# Fitting an antibody to a surface of mixed charge

How does a binder grip a surface where positive, negative and nonpolar side chains lie side by side? Covering a charge strips away its water, a cost that only a well-placed partner repays. A site on an amidohydrolase family protein from Mycobacterium poses this problem to an antibody Fv.

Target sequence: MIGAGSVEGRALSHPDHDRIWSAFVEHGITPVFHVADQVRIFDDCWYPDDQSGDLVPATEAVFLWVPPALALTDLILHGVFDRHPRLRFGVVELSSAWVPQFLLLLDGASDFTTRLNGKPVAQLSRRPSEYFLEHVRVSSFSYEDPSS

Starting Fv: VH: DVQLQESGPSLVKPSQTLSLTCSVTGDSIDNDLWSWIRKFPGNRLEYMGYVLLSGSTYYNPSLKSRISITRDTSKNQYYLDLNSVTTEDTATYYCANLDKGYWGQGTLVTVSA VL: DIVLTQSPATLSVTPGNSVSLSCRASQSVKEYLHWYQQKSHESPRLLIKYVDELMSGIPSRFRGRGRGTRFRLSINSVETEDFGMYFCQQYQKNPRTFGGGTKLEIK

Predicted structure:
């Protein structure tokens, strides 16, 4: 299981993490985002008070796709999959309903920011959505098979 | 079992539009690269482009002004339109999902007067 | 476009012998390379993805290796069903491109 948030103020794509990705590839291990185990990434005002006893608040449930989508955007646009072409990620316990719109936004936002800044976000040779489709599997089941 | 099947005319006149349908059975069109590829006489393969479930497309620049790839998820089909064809567009056309290894049987389209 | 050059264009082999097919890219494709087989009157069949990952149902006598600009497909102890065309295909950079193919035929 991997958390979608920052680690000590560094995104997953930070070069210090390349050794971790290389180790996963070397040992044939697929890191997995398990949405039920993600840390809170939104302001506290959006979470119900702890008196409710809810495991997953309804407001948070609508956006369960956001933490893994943010982490995957970071990994793709910073070229991690070009540095580690055999690295794969899973997103489990989440339907794939969010993916078509996410891929559209991923490519569109990348094109938009490239035009705005006059330079590519990264030196990617393929569309960001193509990296997602190659490197990421989304499943509503827990503990997805990493070899698929 | 996922199966892809091309359908459309086998003969098209120059300057017309070549239109093909890929019917997908055994699974739904999902978030993947639903592609068209053609094989020319002499065994040269050319990647033409793809459509995503969202409707977003990629086209080979060699075809960009002439090619359109669309999909209809309610029919579980996707389509190729190639405008302004010439005899150089004579080829066997395949619909495919290259990374999963699903290919249609191919359909020969001849462009001639 | 990235040009893939396959050699030899034709390879004649007696069944039971081993062969090695070459694919050379005009620039690095890293590990984004597939191998396809196409027999007469059939659609291409994906044999190997990501240089060396055999697809389900492909015999272990097929092996891929290489990275960057030089790749090889090896067939250990060729069988009669192995004869046909073999294509490499890169997807490091759009557009995806195919090699010109190697015809594997009986000697």
């Amino acid at each position: 299981m991997i958390g979608a948030g920052s680690v000590e103020g560094r995104a997953l794509s930070h070069p210090d993490h390349d050794r971790i990705w290389s180790a996963f590839v070397e040992h044939g291990i697929t890191p997995v985002f398990h949405v039920a185990d993600q840390v809170r990434i939104f302001d506290d005002c959006w979470y119900p008070d702890d008196q409710s006893g809810d495991l997953v608040p309804a407001t948070e449930a609508v956006f369960l796709w956001v933490p893994p989508a943010l982490a995957l955007t970071d990994l793709i646009l910073h070229g991690v999959f070009d540095r580690h072409p055999r690295l794969r990620f899973g997103v489990v316990e989440l339907s794939s309903a969010w993916v078509p719109q996410f891929l559209l936004l991923l490519d569109g936002a990348s094109d938009f920011t490239t035009r705005l800044n006059g330079k590519p976000v990264a030196q990617l040779s393929r569309r960001p959505s193509e990296y997602f489709l190659e490197h990421v599997r989304v499943s509503s089941f827990s503990y997805e098979d990493p070899s698929s | 079992d996922v199966q892809l099947q091309e359908s459309g005319p086998s003969l098209v006149k120059p300057s017309q539009t070549l239109s093909l349908t890929c019917s997908v059975t055994g699974d739904s069109i999902d978030n993947d690269l639903w592609s068209w590829i053609r094989k020319f006489p002499g065994n040269r393969l050319e990647y033409m482009g793809y459509v995503l479930l969202s409707g977003s497309t990629y086209y080979n620049p060699s075809l960009k002004s002439r090619i359109s790839i669309t999909r209809d998820t309610s029919k579980n089909q996707y389509y190729l339109d190639l405008n302004s064809v010439t005899t150089e567009d004579t080829a066997t056309y395949y619909c495919a999902n290259l990374d999963k290894g699903y290919w249609g049987q191919g359909t020969l389209v001849t462009v001639s007067a | 476009d990235i040009v893939l050059t396959q050699s030899p264009a034709t390879l004649s082999v007696t069944p039971g012998n081993s062969v090695s097919l070459s694919c050379r890219a005009s620039q690095s494709v890293k590990e984004y390379l597939h191998w396809y087989q196409q027999k007469s009157h059939e659609s291409p069949r994906l044999l190997i993805k990501y240089v060396d990952e055999l697809m389900s149902g492909i015999p272990s006598r097929f092996r891929g290796r290489g990275r960057g600009t030089r790749f090889r497909l090896s067939i250990n102890s060729v069988e009669t069903e192995d004869f046909g065309m073999y294509f490499c295909q890169q997807y490091q950079k759009n557009p995806r491109t195919f090699g010109g193919g190697t015809k594997l035929e009986i000697k």

All structures and binding effects here are computed, not measured. Binder residues carry H: or L: for the heavy or light chain, and target residues have no prefix. Numbering runs sequentially along each chain, without an antibody scheme. Each trial modifies the parent, the best design so far, and its substitutions are carried forward only if it improves on that parent.

## The polar contacts around Arg86 and Glu130

Trial 1 makes L:E31Y. The bottom line is poorer predicted binding. L:Glu31 lies against Pro85 and Arg86 and forms a salt bridge with the arginine, whereas the tyrosine variant cannot be placed reliably. Losing the charge pair is a plausible cause, as is the added bulk.

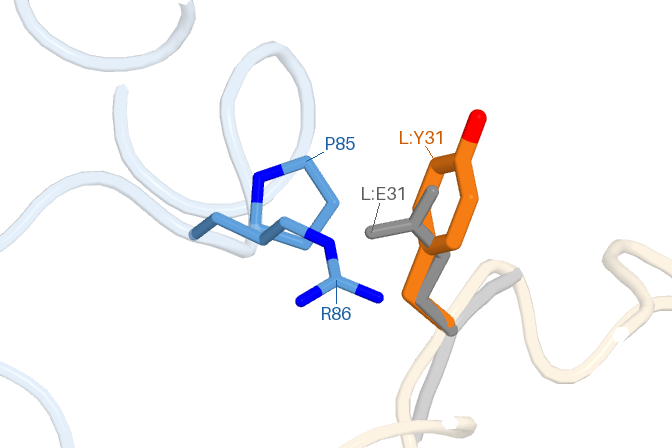
L:E31Y laid onto the parent's pose near Pro85 and Arg86, with the old side chain gray, the new one orange and target residues blue. Each close-up shows one of several predicted models, with close polar atoms joined by dashes; the text counts only contacts that most of the models share.

In trial 2, modeling suggests that with L:D52N + L:N94E the binder loses affinity. In the parent, L:Asp52 pairs with Arg86 and L:Asn94 hydrogen-bonds to Glu130. The variant's geometry is uncertain, but it removes a charge facing a base and adds an acid facing an acid. Either could hurt.

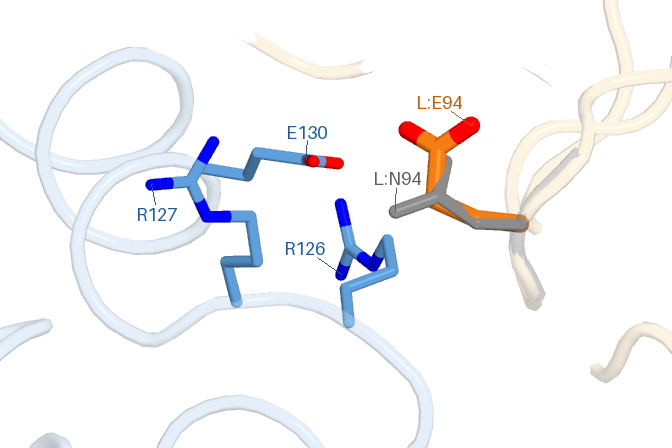
L:N94E laid onto the parent's pose, with Arg126, Arg127 and Glu130.

Trial 3 tests L:E31D + L:N94F on the target: a probable impairment, by prediction. No dependable structure emerges. Aspartate keeps the charge but may fall short of Arg86, and phenylalanine cannot replace the asparagine's hydrogen bond to Glu130.

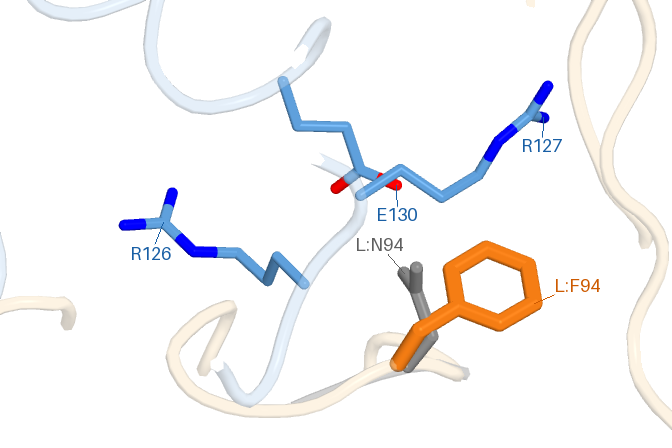
L:N94F beside Arg126, Arg127 and Glu130.

For trial 4, H:Y50R + H:S54Y, the computed verdict is poorer binding. H:Tyr50 hydrogen-bonds to both Arg127 and Glu130, and H:Ser54 sits against Pro100. Arginine might suit Glu130 yet repel Arg127, while tyrosine may crowd the proline. Without a trustworthy placement, both ideas remain conjecture.

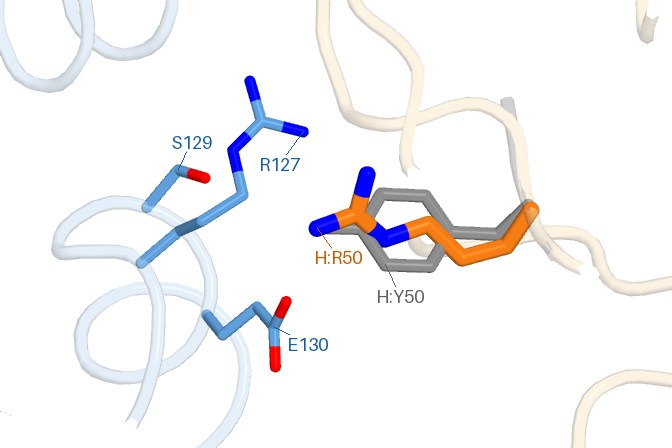
H:Y50R laid onto the parent's pose, with Arg127, Ser129 and Glu130.

## The aromatic contacts and their neighbors

Modeling of trial 5, L:Y32F + L:Q92H, suggests that the binder gains affinity. Without its hydroxyl, L:Phe32 gives up hydrogen bonds to Arg126 and the Phe81 backbone. It still rests on Pro85 and Arg126, and trades contact with Glu134 for Asp82. L:His92 preserves the glutamine's hydrogen bonds to Ser125. Elsewhere, the salt bridges from L:Lys30 to Asp82 and from L:Glu53 to Arg86 disappear, so the contacts do not explain the gain. Both substitutions enter the parent.

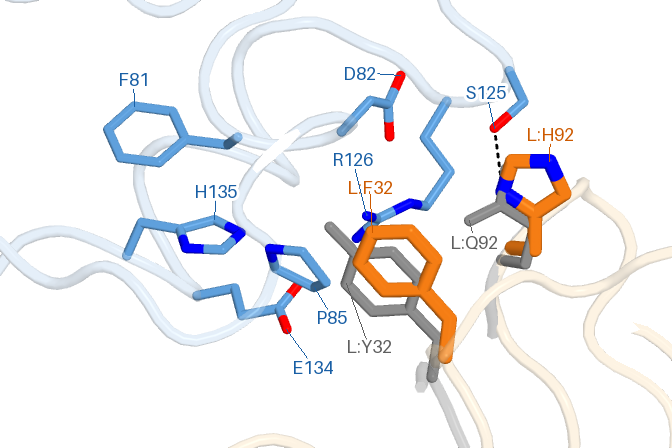
L:Y32F + L:Q92H among Phe81, Asp82, Pro85, Ser125, Arg126 and Glu134.

Trial 6 brings L:H92Q + L:K93R: a large impairment is predicted. L:His92 and L:Lys93 both engage Ser125 in the parent, and the new contacts are unresolved. Glutamine made the same hydrogen bonds earlier, but the loss could stem from the reversion, the bulkier arginine or both.

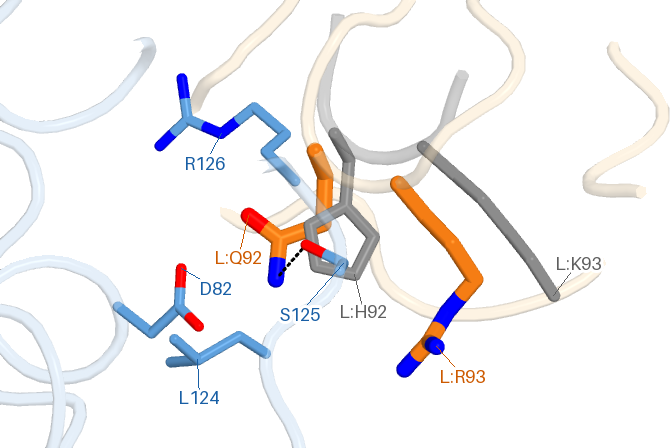
L:H92Q + L:K93R near Asp82, Leu124, Ser125 and Arg126.

The bottom line on trial 7, H:L33Y + L:Y50S, is far poorer predicted binding. H:Leu33 leans on Glu130 and Leu133, while L:Tyr50 hydrogen-bonds to Arg88 and Glu134 and, through its backbone, to Arg86. The variant finds no convincing fit. Serine is probably too short to span the tyrosine's partners, and a ring may be too large for the leucine's place.

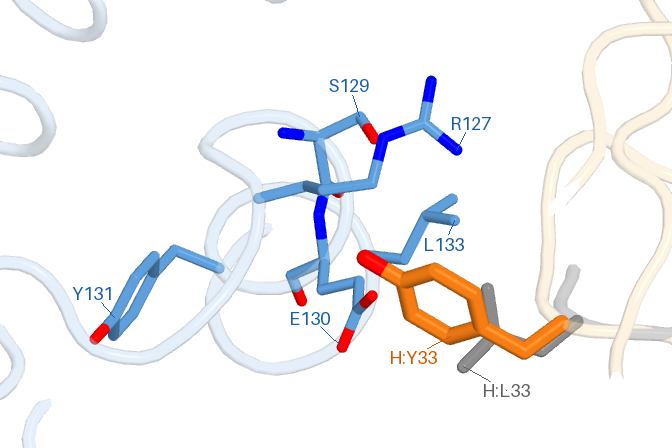
H:L33Y laid onto the parent's pose, with Arg127, Glu130 and Leu133.

With L:Y50W + L:D52Q in trial 8, modeling suggests a large loss of affinity and leaves the binding mode unclear. Tryptophan stays aromatic but lacks the hydroxyl suited to Arg88 and Glu134. Glutamine, being neutral, cannot maintain the salt bridge to Arg86.

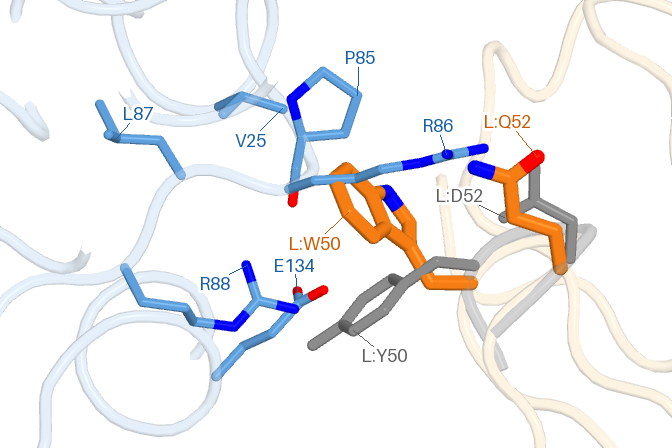
L:Y50W + L:D52Q laid onto the parent's pose, with Pro85, Arg86, Arg88 and Glu134.

## The heavy-chain loops facing Pro100 and Leu133

Trial 9 tests H:D99I on the target: a large improvement is predicted. H:Asp99 only grazes Leu133 and Glu134, whereas isoleucine settles against both. H:Ser54 also gains contact with Leu104, although H:Leu33 leaves Glu130 and L:His92 loses a hydrogen bond to Ser125. This single substitution earns the credit, probably by covering nonpolar surface and removing a negative charge near Glu134. H:Ile99 joins the parent.

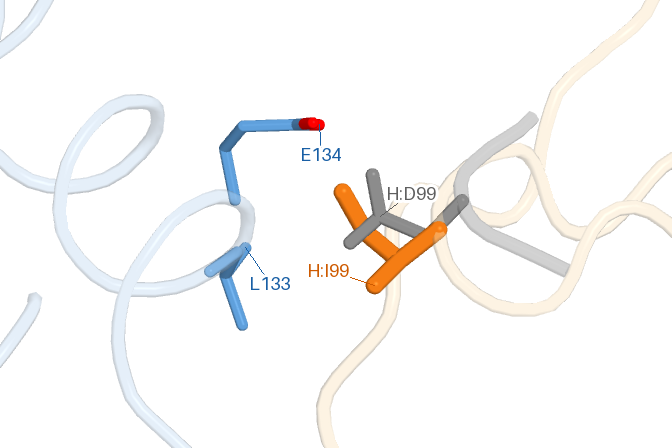
H:D99I beside Leu133 and Glu134.

Trial 10, H:D32E + H:L53G, comes out with far poorer computed binding. Either acid at H:32 merely brushes Leu133, but glycine gives up the contact of H:Leu53 with Pro100. H:Tyr50 and H:Ser56 lose their hydrogen bonds to Arg127, while H:Asn31 gains one to Ser96. Glycine may loosen the loop, though its effect is not isolated.

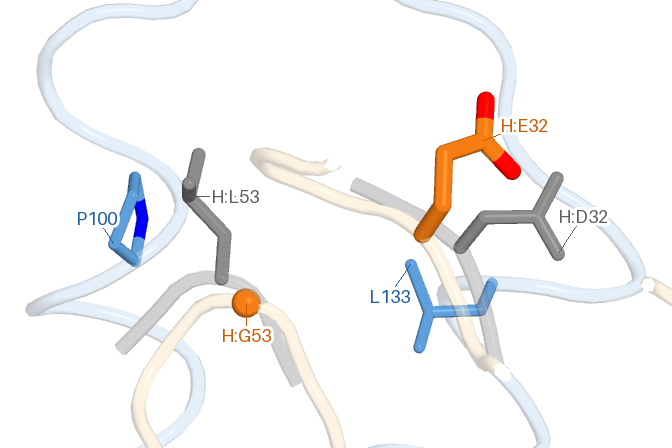
H:D32E + H:L53G with Pro100 and Leu133.

In trial 11, modeling suggests that H:L52S + H:I99V costs the binder much affinity. Serine loses the leucine's light touch on Ser129 and Leu133, and the shorter valine only skims Leu133, Glu134 and Arg137. H:Leu53 gains nonpolar contacts, but H:Asn31 leaves Val99 and Pro100, and H:Ser56 releases Arg127. The smaller side chains seem to fill this region less well.

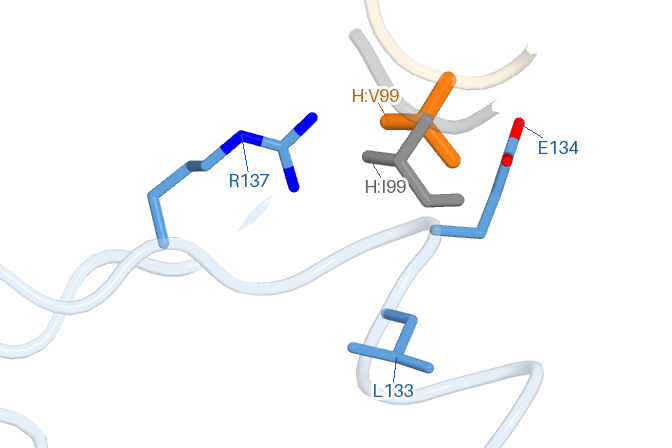
H:I99V near Leu133, Glu134 and Arg137.

Trial 12 makes H:L53S + L:Y50F: a severe impairment is expected, and the complex cannot be modeled with confidence. Serine offers Pro100 less nonpolar surface than leucine. Phenylalanine keeps the ring that lies along Pro85, Arg86 and Glu134, but cannot hydrogen-bond to the glutamate.

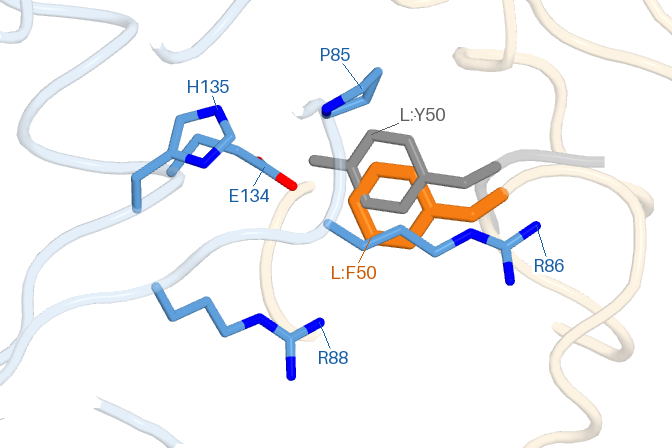
L:Y50F among Pro85, Arg86, Arg88, Glu134 and His135.

For trial 13, H:S54T + H:I99N, the bottom line is poorer predicted binding. Threonine keeps the serine's contacts with Pro100 and Leu104, while asparagine scarcely reaches Leu133 and Glu134. H:Leu53 and L:Phe32 gain contacts, and H:Asn31 and H:Ser56 lose the same ones as in trial 11. Weaker packing at H:99 is a plausible explanation.

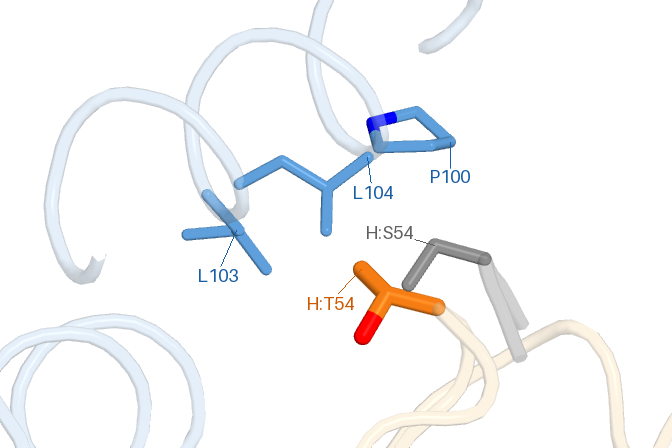
H:S54T beside Pro100, Leu103 and Leu104.

Modeling of trial 14, H:S54F alone, suggests a steep drop in affinity. Serine fits against Pro100 and Leu104, but the phenylalanine variant has no reliable docked arrangement. A nonpolar neighborhood does not guarantee room for a ring, and crowding would also fit the tyrosine result in trial 4.

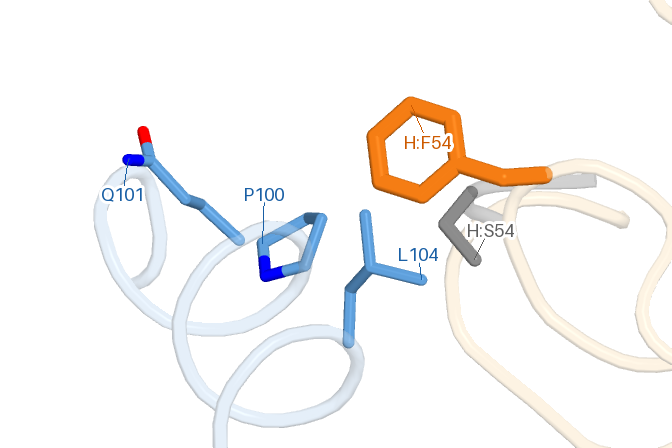
H:S54F beside Pro100, Gln101 and Leu104.

## The surface around Arg86 and Glu134

Trial 15 tests H:I99F + L:D52P: a probable impairment in computed binding. Phenylalanine still contacts Leu133 and Glu134, but proline forfeits the salt bridge and hardly meets Arg86. L:Tyr50 also loses its hydrogen bond to Glu134, and H:Asn31 its contact with Pro100. The proline could account for the loss, so phenylalanine's own merit stays open.

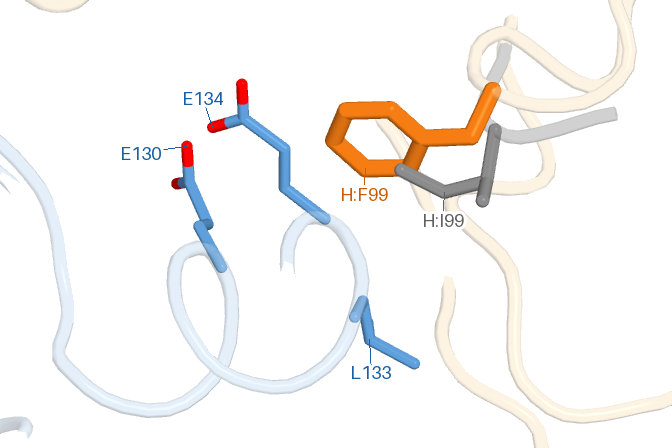
H:I99F with Glu130, Leu133 and Glu134.

The verdict on trial 16, H:L52V + L:D52Y, is poorer predicted binding. Valine, like leucine, makes only glancing contact with Leu133. Tyrosine abandons the Arg86 salt bridge and finds no lasting partner. L:Phe32 gains contact with Asp82, but H:Asn31 leaves Pro100, and H:Tyr50 and H:Ser56 stop hydrogen-bonding to Arg127. The lost polar pairings probably outweigh the gain.

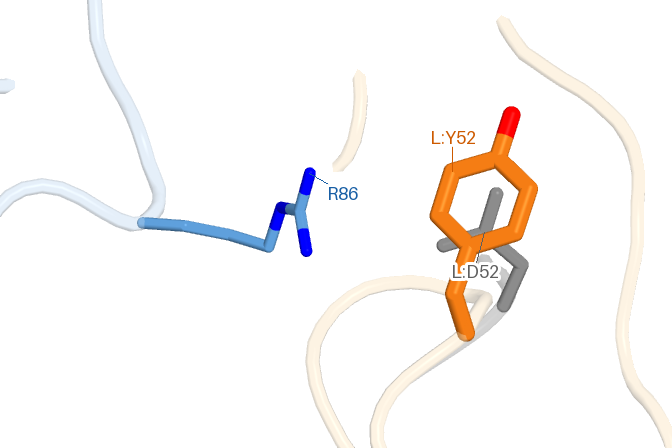
L:D52Y near Arg86.

In trial 17, modeling suggests that with L:F32R + L:D52E the binder gains affinity. Arginine keeps the phenylalanine's contacts with Pro85 and Arg126, adding salt bridges to Asp82 and Glu134 and hydrogen bonds to His135 and the Phe81 backbone. These may offset the nearby positive charge of Arg126. L:Glu52 retains the bridge to Arg86. Elsewhere, L:Tyr50 gains a hydrogen bond to Arg88 and L:Glu53 settles against Arg86, while H:Ile99 leaves Glu134. The arginine network is an appealing explanation, but neither substitution is tested alone. Both are kept.

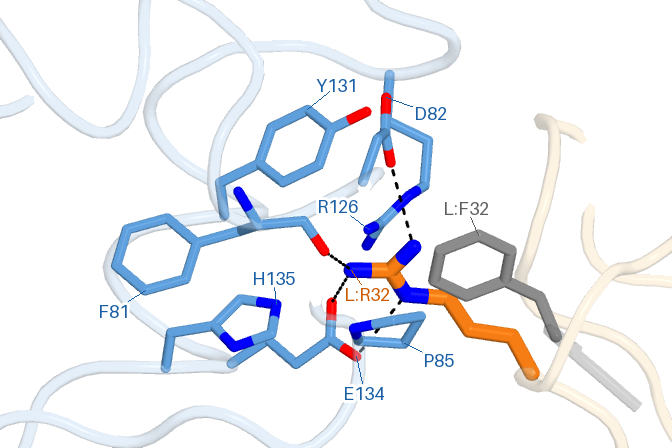
L:F32R among Phe81, Asp82, Pro85, Arg126, Glu134 and His135.

## The whole interface

The best design comes from trial 17 and carries H:D99I + L:Y32R + L:D52E + L:Q92H relative to the start. It is predicted to bind far better than the starting Fv, with moderate confidence in the modeled interface.

Final Fv: VH: DVQLQESGPSLVKPSQTLSLTCSVTGDSIDNDLWSWIRKFPGNRLEYMGYVLLSGSTYYNPSLKSRISITRDTSKNQYYLDLNSVTTEDTATYYCANLIKGYWGQGTLVTVSA VL: DIVLTQSPATLSVTPGNSVSLSCRASQSVKERLHWYQQKSHESPRLLIKYVEELMSGIPSRFRGRGRGTRFRLSINSVETEDFGMYFCQQYHKNPRTFGGGTKLEIK

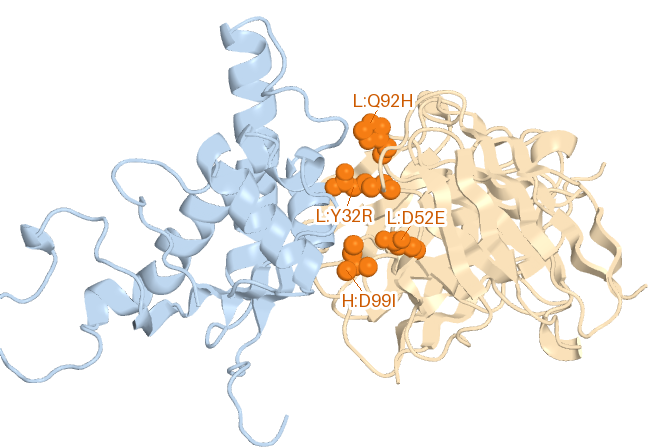
The final complex, with the target pale blue, the binder pale orange and side chains that differ from the start as orange spheres.

On the heavy chain, the predictions favor a nonpolar side chain at H:99 against Leu133, with isoleucine the best-supported choice. They also favor keeping H:Leu33 by Leu133, H:Leu53 by Pro100 and the small H:Ser54 by Leu104, with H:Tyr50 and H:Ser56 hydrogen-bonding to Arg127.

On the light chain, they favor matched charges and hydrogen bonds: glutamate at L:31 and an acid at L:52 for Arg86, arginine at L:32 between Asp82 and Glu134, L:Tyr50 for Arg88 and Glu134, L:His92 by Ser125, and L:Asn94 for Glu130. Most preferences on both chains rest on paired substitutions and remain inferences.

The predictions argue against neutralizing the acids at L:31 and L:52, replacing either chain's Tyr50, shrinking the heavy chain's nonpolar side chains, or putting an aromatic ring at H:54.